# A nanobody against a SnoaL-like protein

The binder, a nanobody, covered the exposed face of a helix and the loops around it on a SnoaL-like domain-containing protein from Actinomycetes. This surface mixed hydrophobic side chains with charged ones and with exposed backbone. All structures and binding outcomes here were predicted by computation, and none was measured.

Target sequence: MTTETVRSDHHHHHHHHHLAITTFVSRFFRSLDVGKIDEAWAREYFTEDVRERTPIGDSEGRDAVLRHTVEALGRFARTQHMATDVVSEVTEGGAAAVVSCNALMTHVHHDGTVFTVGGHCRTELRRTPDGWRIRDTAVEVIWTQGRPPAGVGGQAE

Starting nanobody: QLQLVESGGGLVQAGGSLRLSCTASGRIYFAGWFRQGPGKEREFVALIGWNNRITYYADSVKGRFTISRDNAKNTLYLQMNSLKSEDTAVYYCAADTGLALFEDFFDYWGKGTRVTVSS

Predicted starting complex, target first:
Amino acid sequence: MTTETVRSDHHHHHHHHHLAITTFVSRFFRSLDVGKIDEAWAREYFTEDVRERTPIGDSEGRDAVLRHTVEALGRFARTQHMATDVVSEVTEGGAAAVVSCNALMTHVHHDGTVFTVGGHCRTELRRTPDGWRIRDTAVEVIWTQGRPPAGVGGQAE
Amino acid sequence: QLQLVESGGGLVQAGGSLRLSCTASGRIYFAGWFRQGPGKEREFVALIGWNNRITYYADSVKGRFTISRDNAKNTLYLQMNSLKSEDTAVYYCAADTGLALFEDFFDYWGKGTRVTVSS
């Protein structure tokens, strides 16, 4: 193995991690709107010891995050979660990553009115034998528009 | 006013199966099943969102019970497999109209259906 071959291998290795991370983030955001949200979904996206911090509550552990997600999303007719401007940095020799993005999170109530949150997400990922998983995530609200869901806005308003 | 009517309860041997139904007089949004065993507080069993994609289960029933719904029929289901004696309870369906606070608070409740699991 030559010096150039080693450099090419490192560039290719980092390139694959960044692609996998971007794909993971895209799949995660889509999974909030499409497909099943259940125990299998939680195992696919989160580590056992995940921490999630949002303006509407904090959750520790995969089961708590699942319950919180079901309660948050299950009361809308439909939702659309979009991540943009994804920036990632691979750390710990490929075992972890720090990811940030802008998020536009739109919720349609059953009466057809809309609640939208513009936010910034900071996320720590852990690499596992089965792929990347969320270990820690926090959402900072930048702006909102529309009527929040009942009980979610009661303490923040 | 939404009315909820459960059916499908009965006597079943341990290890057996039952399917509970809850038929509503109108549209169901966020919904769930709860149960109250002899001498116990009412406890959560399963939750379901607007459709069949968003579900959550109590630890005691995970892998054995499946919640589902048919919105065309305004009906909620609970498939109960591998039943145990501790599953003996009156089972209640519950629903909101999209505005209820979460936990075990729901706007509407059925009168319940009894499930008895014998050993």

Residues were numbered sequentially along each chain, with no antibody scheme. Each mutant was made from the baseline, the best design up to that point, and compared with it.

## CDR2 and CDR3 along the target helix and loops

The first mutant carried Tyr56Glu, just past the binder's second binding loop (CDR2), and its predicted affinity fell sharply. Tyr56 had lain against Asp63, Leu66, Arg67 and Val70 of the target helix and made a hydrogen bond to Asp63. With glutamate, the binder could not be placed reliably. Losing the ring and bringing a negative charge near target Asp63 could both have contributed.

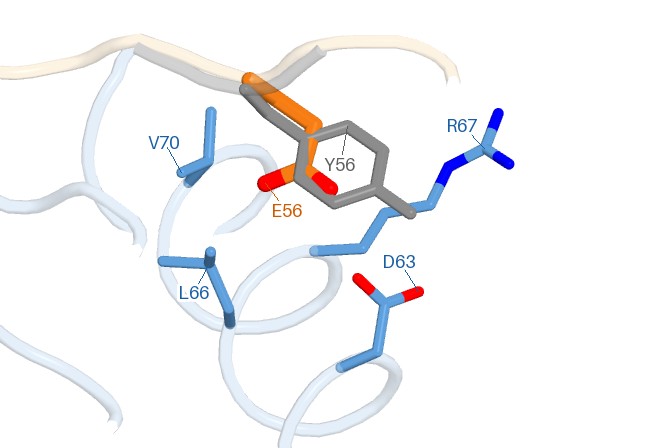
Tyr56Glu laid onto the baseline pose, with the old side chain in gray, the new one in orange and target Asp63, Leu66, Arg67 and Val70 in blue. The close-ups each come from a single predicted structure, whose polar contacts are dashed; the text goes by what most predictions agree on, which may be fewer bonds.

Gly49Leu, in CDR2, scored far below the baseline. The binder's glycine had only grazed target Gly74 at the end of the helix, and the mutant had no dependable binding geometry. Two facing glycines let their backbones approach closely, so there was probably no room for leucine.

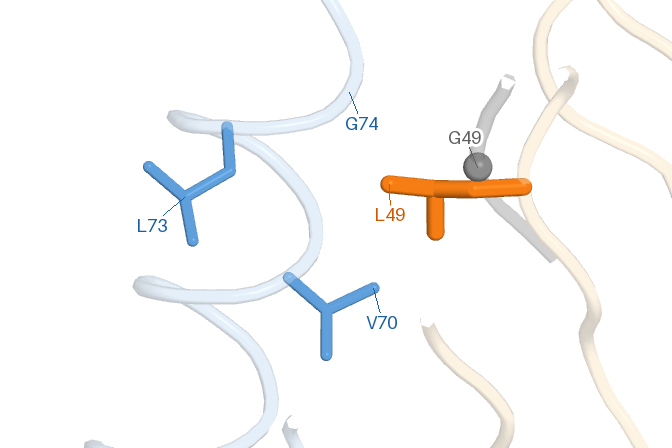
Gly49Leu with target Val70, Leu73 and Gly74.

In CDR3, Gly98Tyr was predicted to be deleterious. Gly98 had made glancing contact with target Arg75 and His110, and the tyrosine mutant's position on the target was uncertain. A large ring may have crowded the loop or removed a backbone freedom that glycine allowed.

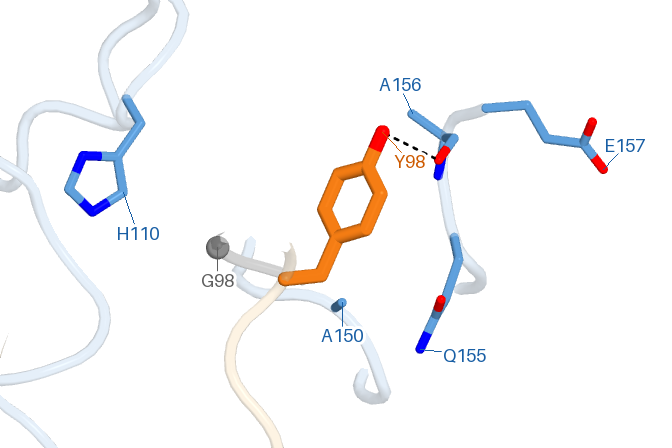
Gly98Tyr with target His110, Ala150, Gln155, Ala156 and Glu157.

Thr55Ile, at the end of CDR2, gave a large predicted loss. Thr55 had formed a main-chain hydrogen bond with the backbone of Ile37 in a target loop, and no convincing complex emerged after the edit. Isoleucine could in principle make the same bond, so that contact alone did not explain the loss.

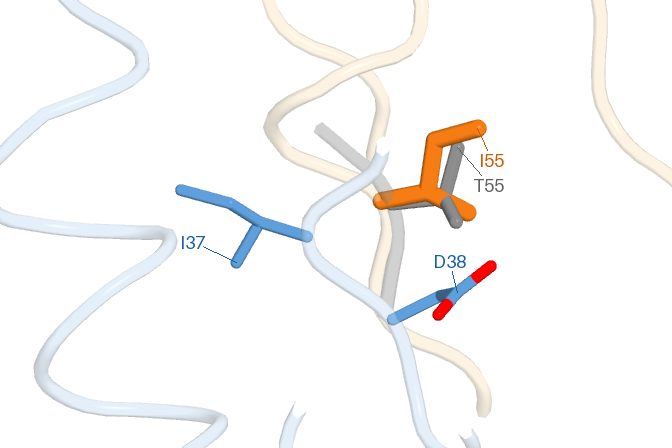
Thr55Ile laid onto the baseline pose, beside target Ile37 and Asp38.

The CDR3 edit Asp96Ser was predicted to be strongly deleterious. Asp96 had formed a salt bridge with target Arg75, just beyond the helix, and the serine mutant lacked a well-defined pose. Serine is shorter and uncharged, so the result suggested that this charge pair helped anchor the loop.

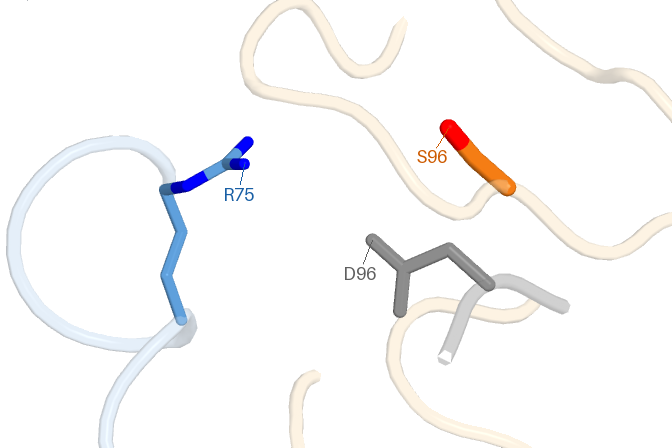
Asp96Ser with target Arg75.

With Gly49Ser, back in CDR2, predicted affinity fell. The light contact with target Gly74 gave way to a complex that could not be modelled with confidence. The loss was milder than with leucine, as would be expected if a smaller side chain crowded the same narrow space less.

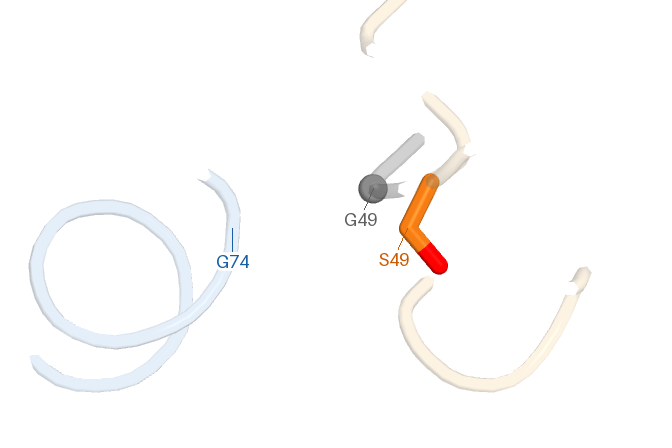
Gly49Ser with target Gly74.

Gly49Thr brought a steep predicted loss, and again the binder had no trustworthy placement. Threonine branches right next to the backbone, which could make it harder than serine to fit opposite target Gly74. Every replacement tried here scored below glycine, and the starting design remained the baseline.

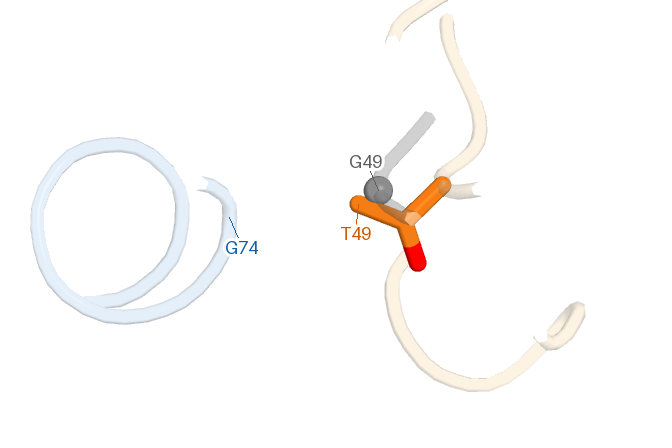
Gly49Thr with target Gly74.

## The rim near target Arg75 and His110

Trp50Ser, in CDR2, raised predicted affinity and was carried forward. Tryptophan had rested on target Ala77 and His110, with a backbone hydrogen bond to target Gly74. Serine instead made a hydrogen bond to the backbone of target Phe76, so a small polar group seemed to suit this spot better than a bulky ring.

Elsewhere, binder Arg53 gained packing against target Ile37, and the backbone of binder Phe102 gained a hydrogen bond to target Arg75. Binder Glu103 also came near the like-charged target Glu71. The smaller residue may have let the whole binder settle differently.

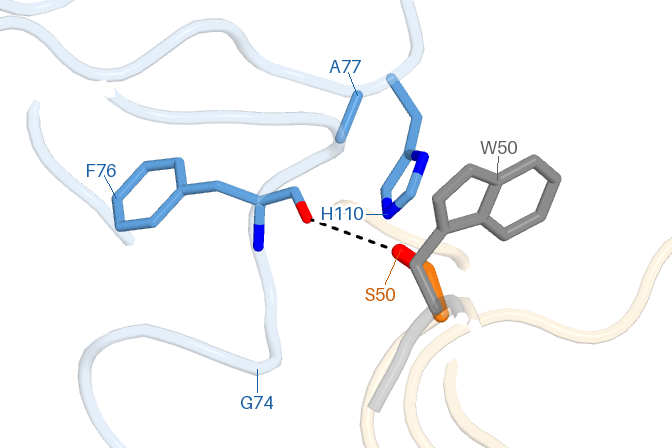
Trp50Ser with target Gly74, Phe76, Ala77 and His110.

Phe105Gly, in CDR3, scored above the baseline and was kept alongside Ser50. The phenylalanine had only brushed target Arg75, and glycine made no consistent target contact in this mutant. The bond from binder Phe102 to target Arg75 disappeared, as did the close approach of binder Glu103 to target Glu71. Relief of that repulsion in a more flexible loop was one possible reason for the gain.

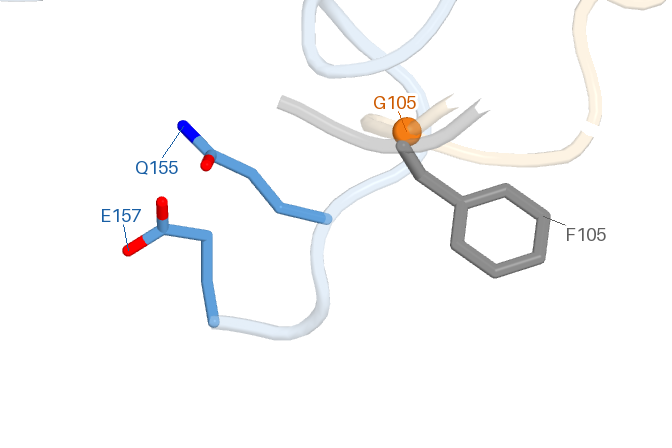
Phe105Gly with target Gln155 and Glu157.

The CDR1 edit Tyr29Ala was predicted to be beneficial, and it joined Ser50 and Gly105 in the baseline. Alanine still touched target His110, as tyrosine had, while binder Arg27 now packed against that histidine and made a hydrogen bond to it. Binder Ile54 lost its contact with target Gly74. Removing the ring probably gave the arginine access to the histidine, so the benefit may have come through a neighbour.

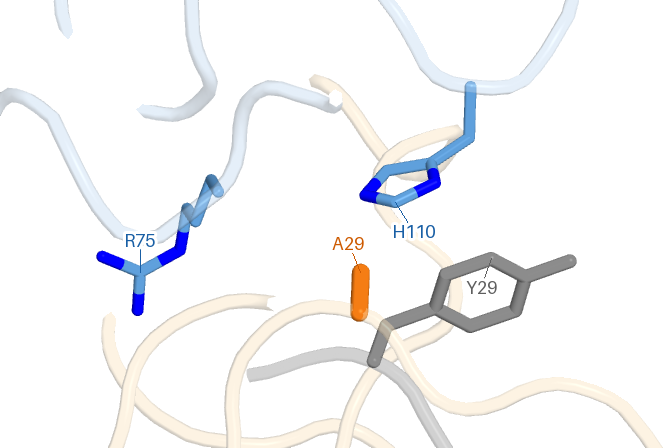
Tyr29Ala with target Arg75 and His110.

Gly98Tyr, repeated on this baseline, produced a large predicted loss. Glycine had now been in marginal contact with target Arg75, His109 and Arg147, and tyrosine found no lasting partner on the target. The edit was unfavorable in both backgrounds, consistent with CDR3 needing a small or flexible residue here.

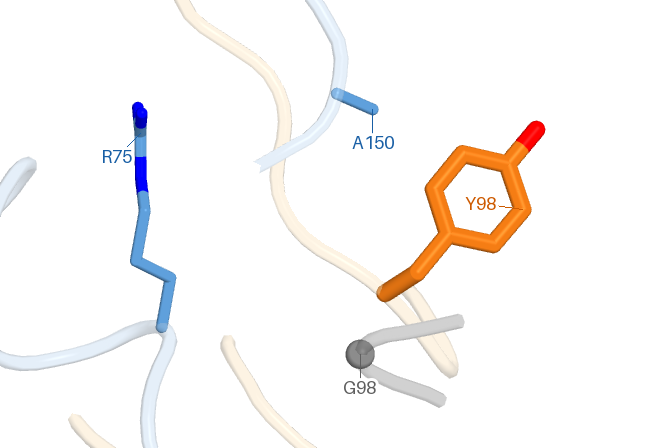
Gly98Tyr with target Arg75 and Ala150.

## The target loop around Ile37

Predicted affinity fell with Thr55Arg. Arginine kept the main-chain bond to target Ile37, but binder Arg27 lost its hydrogen bond to target His110, which may have reflected a small shift of the binder. Both a hydrophobic and a charged replacement had now scored below threonine. Its compact, polar side chain perhaps supported the local backbone shape, although the contacts did not establish this.

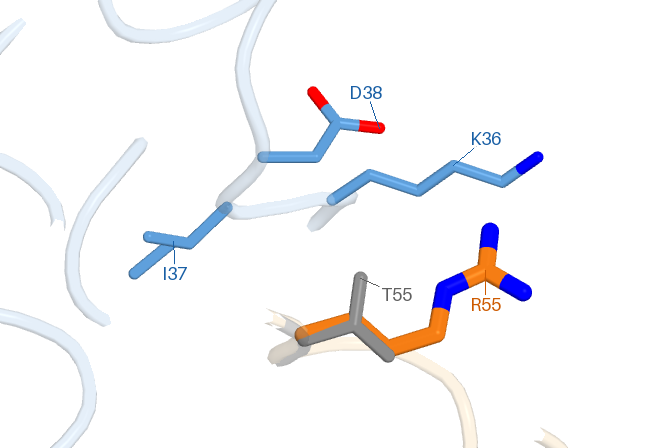
Thr55Arg with target Lys36, Ile37 and Asp38.

## Aromatic side chains on and beside the target helix

Phe30Leu, in CDR1, was predicted to be neutral, and the baseline kept phenylalanine. The ring had covered target Val70, Glu71, Gly74 and Arg75, and leucine held all of these except Val70, which binder Leu47 picked up. Binder Ala29 also shifted its contact from target His110 to Arg75. A sizeable aliphatic side chain thus appeared able to stand in for the ring.

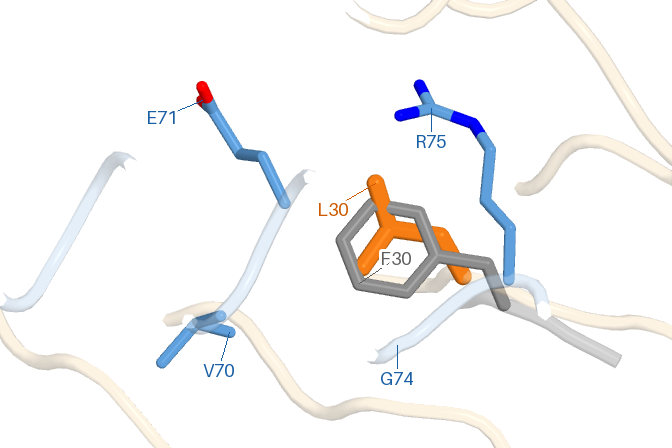
Phe30Leu with target Val70, Glu71, Gly74 and Arg75.

The CDR3 mutant Phe102Pro scored about level with the baseline and was not carried forward. Phenylalanine had only skimmed target Ala150, whereas proline sat more firmly against it. That such different side chains scored alike suggested that this position contributed little in this background.

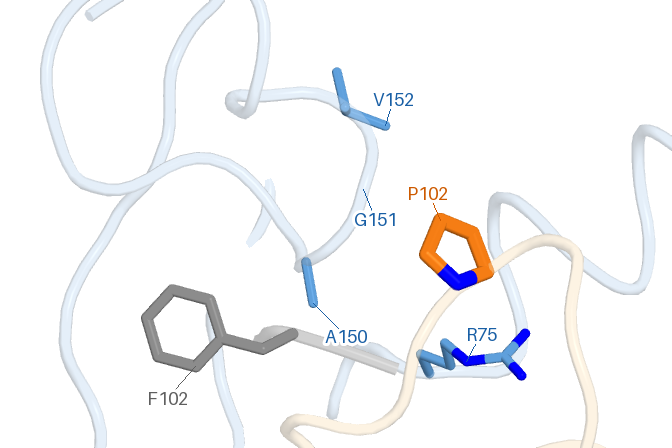
Phe102Pro with the baseline binder laid onto the mutant pose, beside target Arg75, Ala150, Gly151 and Val152.

Tyr56Asn lowered predicted affinity greatly. Tyrosine had still spanned target Asp63, Leu66, Arg67 and Val70, with its hydrogen bond to Asp63, and the asparagine mutant could not be positioned reliably. Asparagine can donate hydrogen bonds, but it probably lacked the reach and nonpolar surface to cover this stretch of helix.

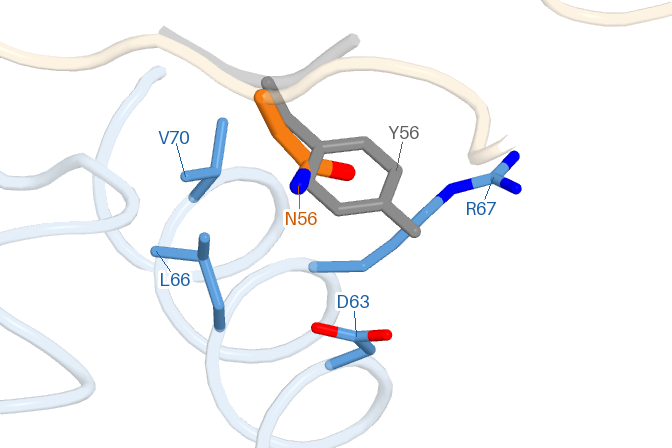
Tyr56Asn with target Asp63, Leu66, Arg67 and Val70.

Tyr56Phe left predicted affinity essentially unchanged, so tyrosine stayed. Phenylalanine lay against the same target residues but could not make the hydrogen bond to target Asp63. Because this edit removed only the hydroxyl, it separated tyrosine's two roles and pointed to the ring's packing as the one that mattered.

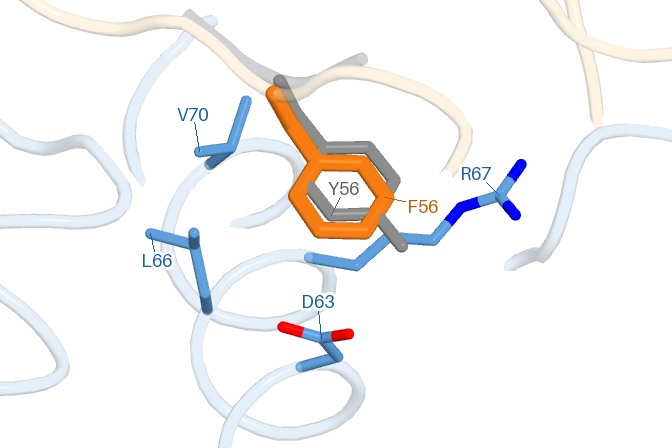
Tyr56Phe with target Asp63, Leu66, Arg67 and Val70.

Phe30Ser scored far below the baseline. In place of the ring's broad contact with target Val70, Glu71, Gly74 and Arg75, serine barely reached Gly74 and Arg75. Binder Leu47 again met target Val70, apparently without making up the difference. Read with the neutral leucine mutant, this suggested that binder position 30 needed hydrophobic bulk to cover the flat spot left by the target's glycine.

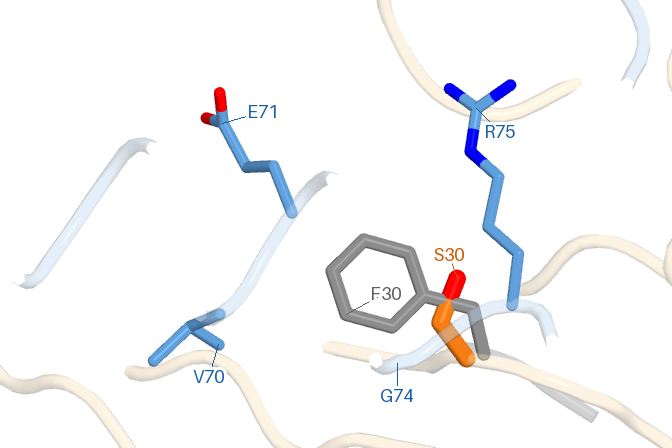
Phe30Ser with target Val70, Glu71, Gly74 and Arg75.

Tyr56Ile was predicted to be strongly deleterious. Isoleucine still met target Leu66, Arg67 and Val70 but no longer reached Asp63. Binder Arg27 also lost its hydrogen bond and packing with target His110, and binder Arg53 lost its bond to the backbone of target Asp33. Hydrophobicity alone therefore seemed insufficient. Of the replacements tried, only phenylalanine matched tyrosine, implying that a long, flat ring helped seat the binder.

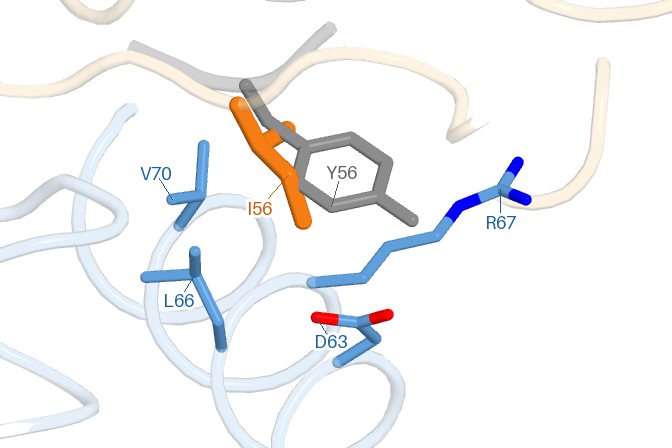
Tyr56Ile with target Asp63, Leu66, Arg67 and Val70.

## The whole interface

The best design combined Tyr29Ala, Trp50Ser and Phe105Gly. Its predicted affinity was far above that of the start, and its interface was modelled with moderate confidence.

Final nanobody: QLQLVESGGGLVQAGGSLRLSCTASGRIAFAGWFRQGPGKEREFVALIGSNNRITYYADSVKGRFTISRDNAKNTLYLQMNSLKSEDTAVYYCAADTGLALFEDGFDYWGKGTRVTVSS

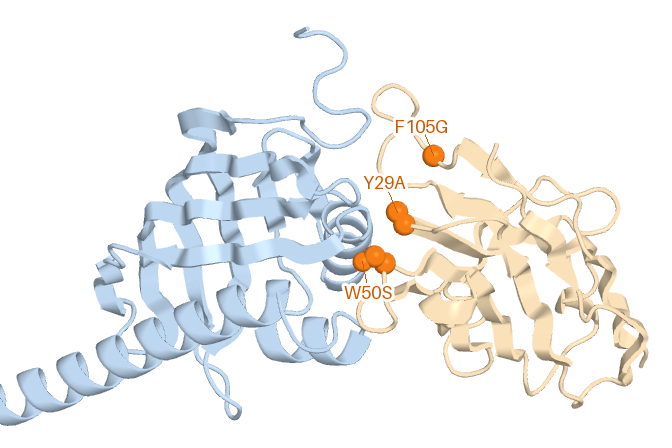
The final complex, with the target in pale blue, the binder in pale orange and the edits Tyr29Ala, Trp50Ser and Phe105Gly as orange spheres.

In this model, binder Phe30, Ile54 and Tyr56 covered the target helix around Val70. Binder Arg53 made hydrogen bonds to the target backbone from Ser31 through Gly35, and both it and binder Thr55 paired with the main chain of target Ile37. Salt bridges joined binder Lys62 to target Asp63 and binder Asp96 to target Arg75. At the rim, binder Ser50 bonded to the backbone of target Gly74 and Phe76, binder Arg27 held target His110, and the backbone of binder Gly105 reached target Arg75. Binder Arg27, Arg53, Ile54 and Lys62 were never edited, so their importance rested on modelled contacts alone.

Against this target, the predictions favored a binder with an aromatic ring at position 56 and a large hydrophobic side chain at 30 to cover the helix, plus aspartate at 96 to pair with target Arg75. They favored keeping threonine at 55 and glycine at 49 and 98, even though those glycines made little contact. At binder positions 29, 50 and 105, they preferred alanine, serine and glycine, respectively, to bulky aromatics. The changes to avoid were losing the ring at 56, placing a small polar residue at 30, removing the charge at 96, and adding bulk at 49, 55 or 98.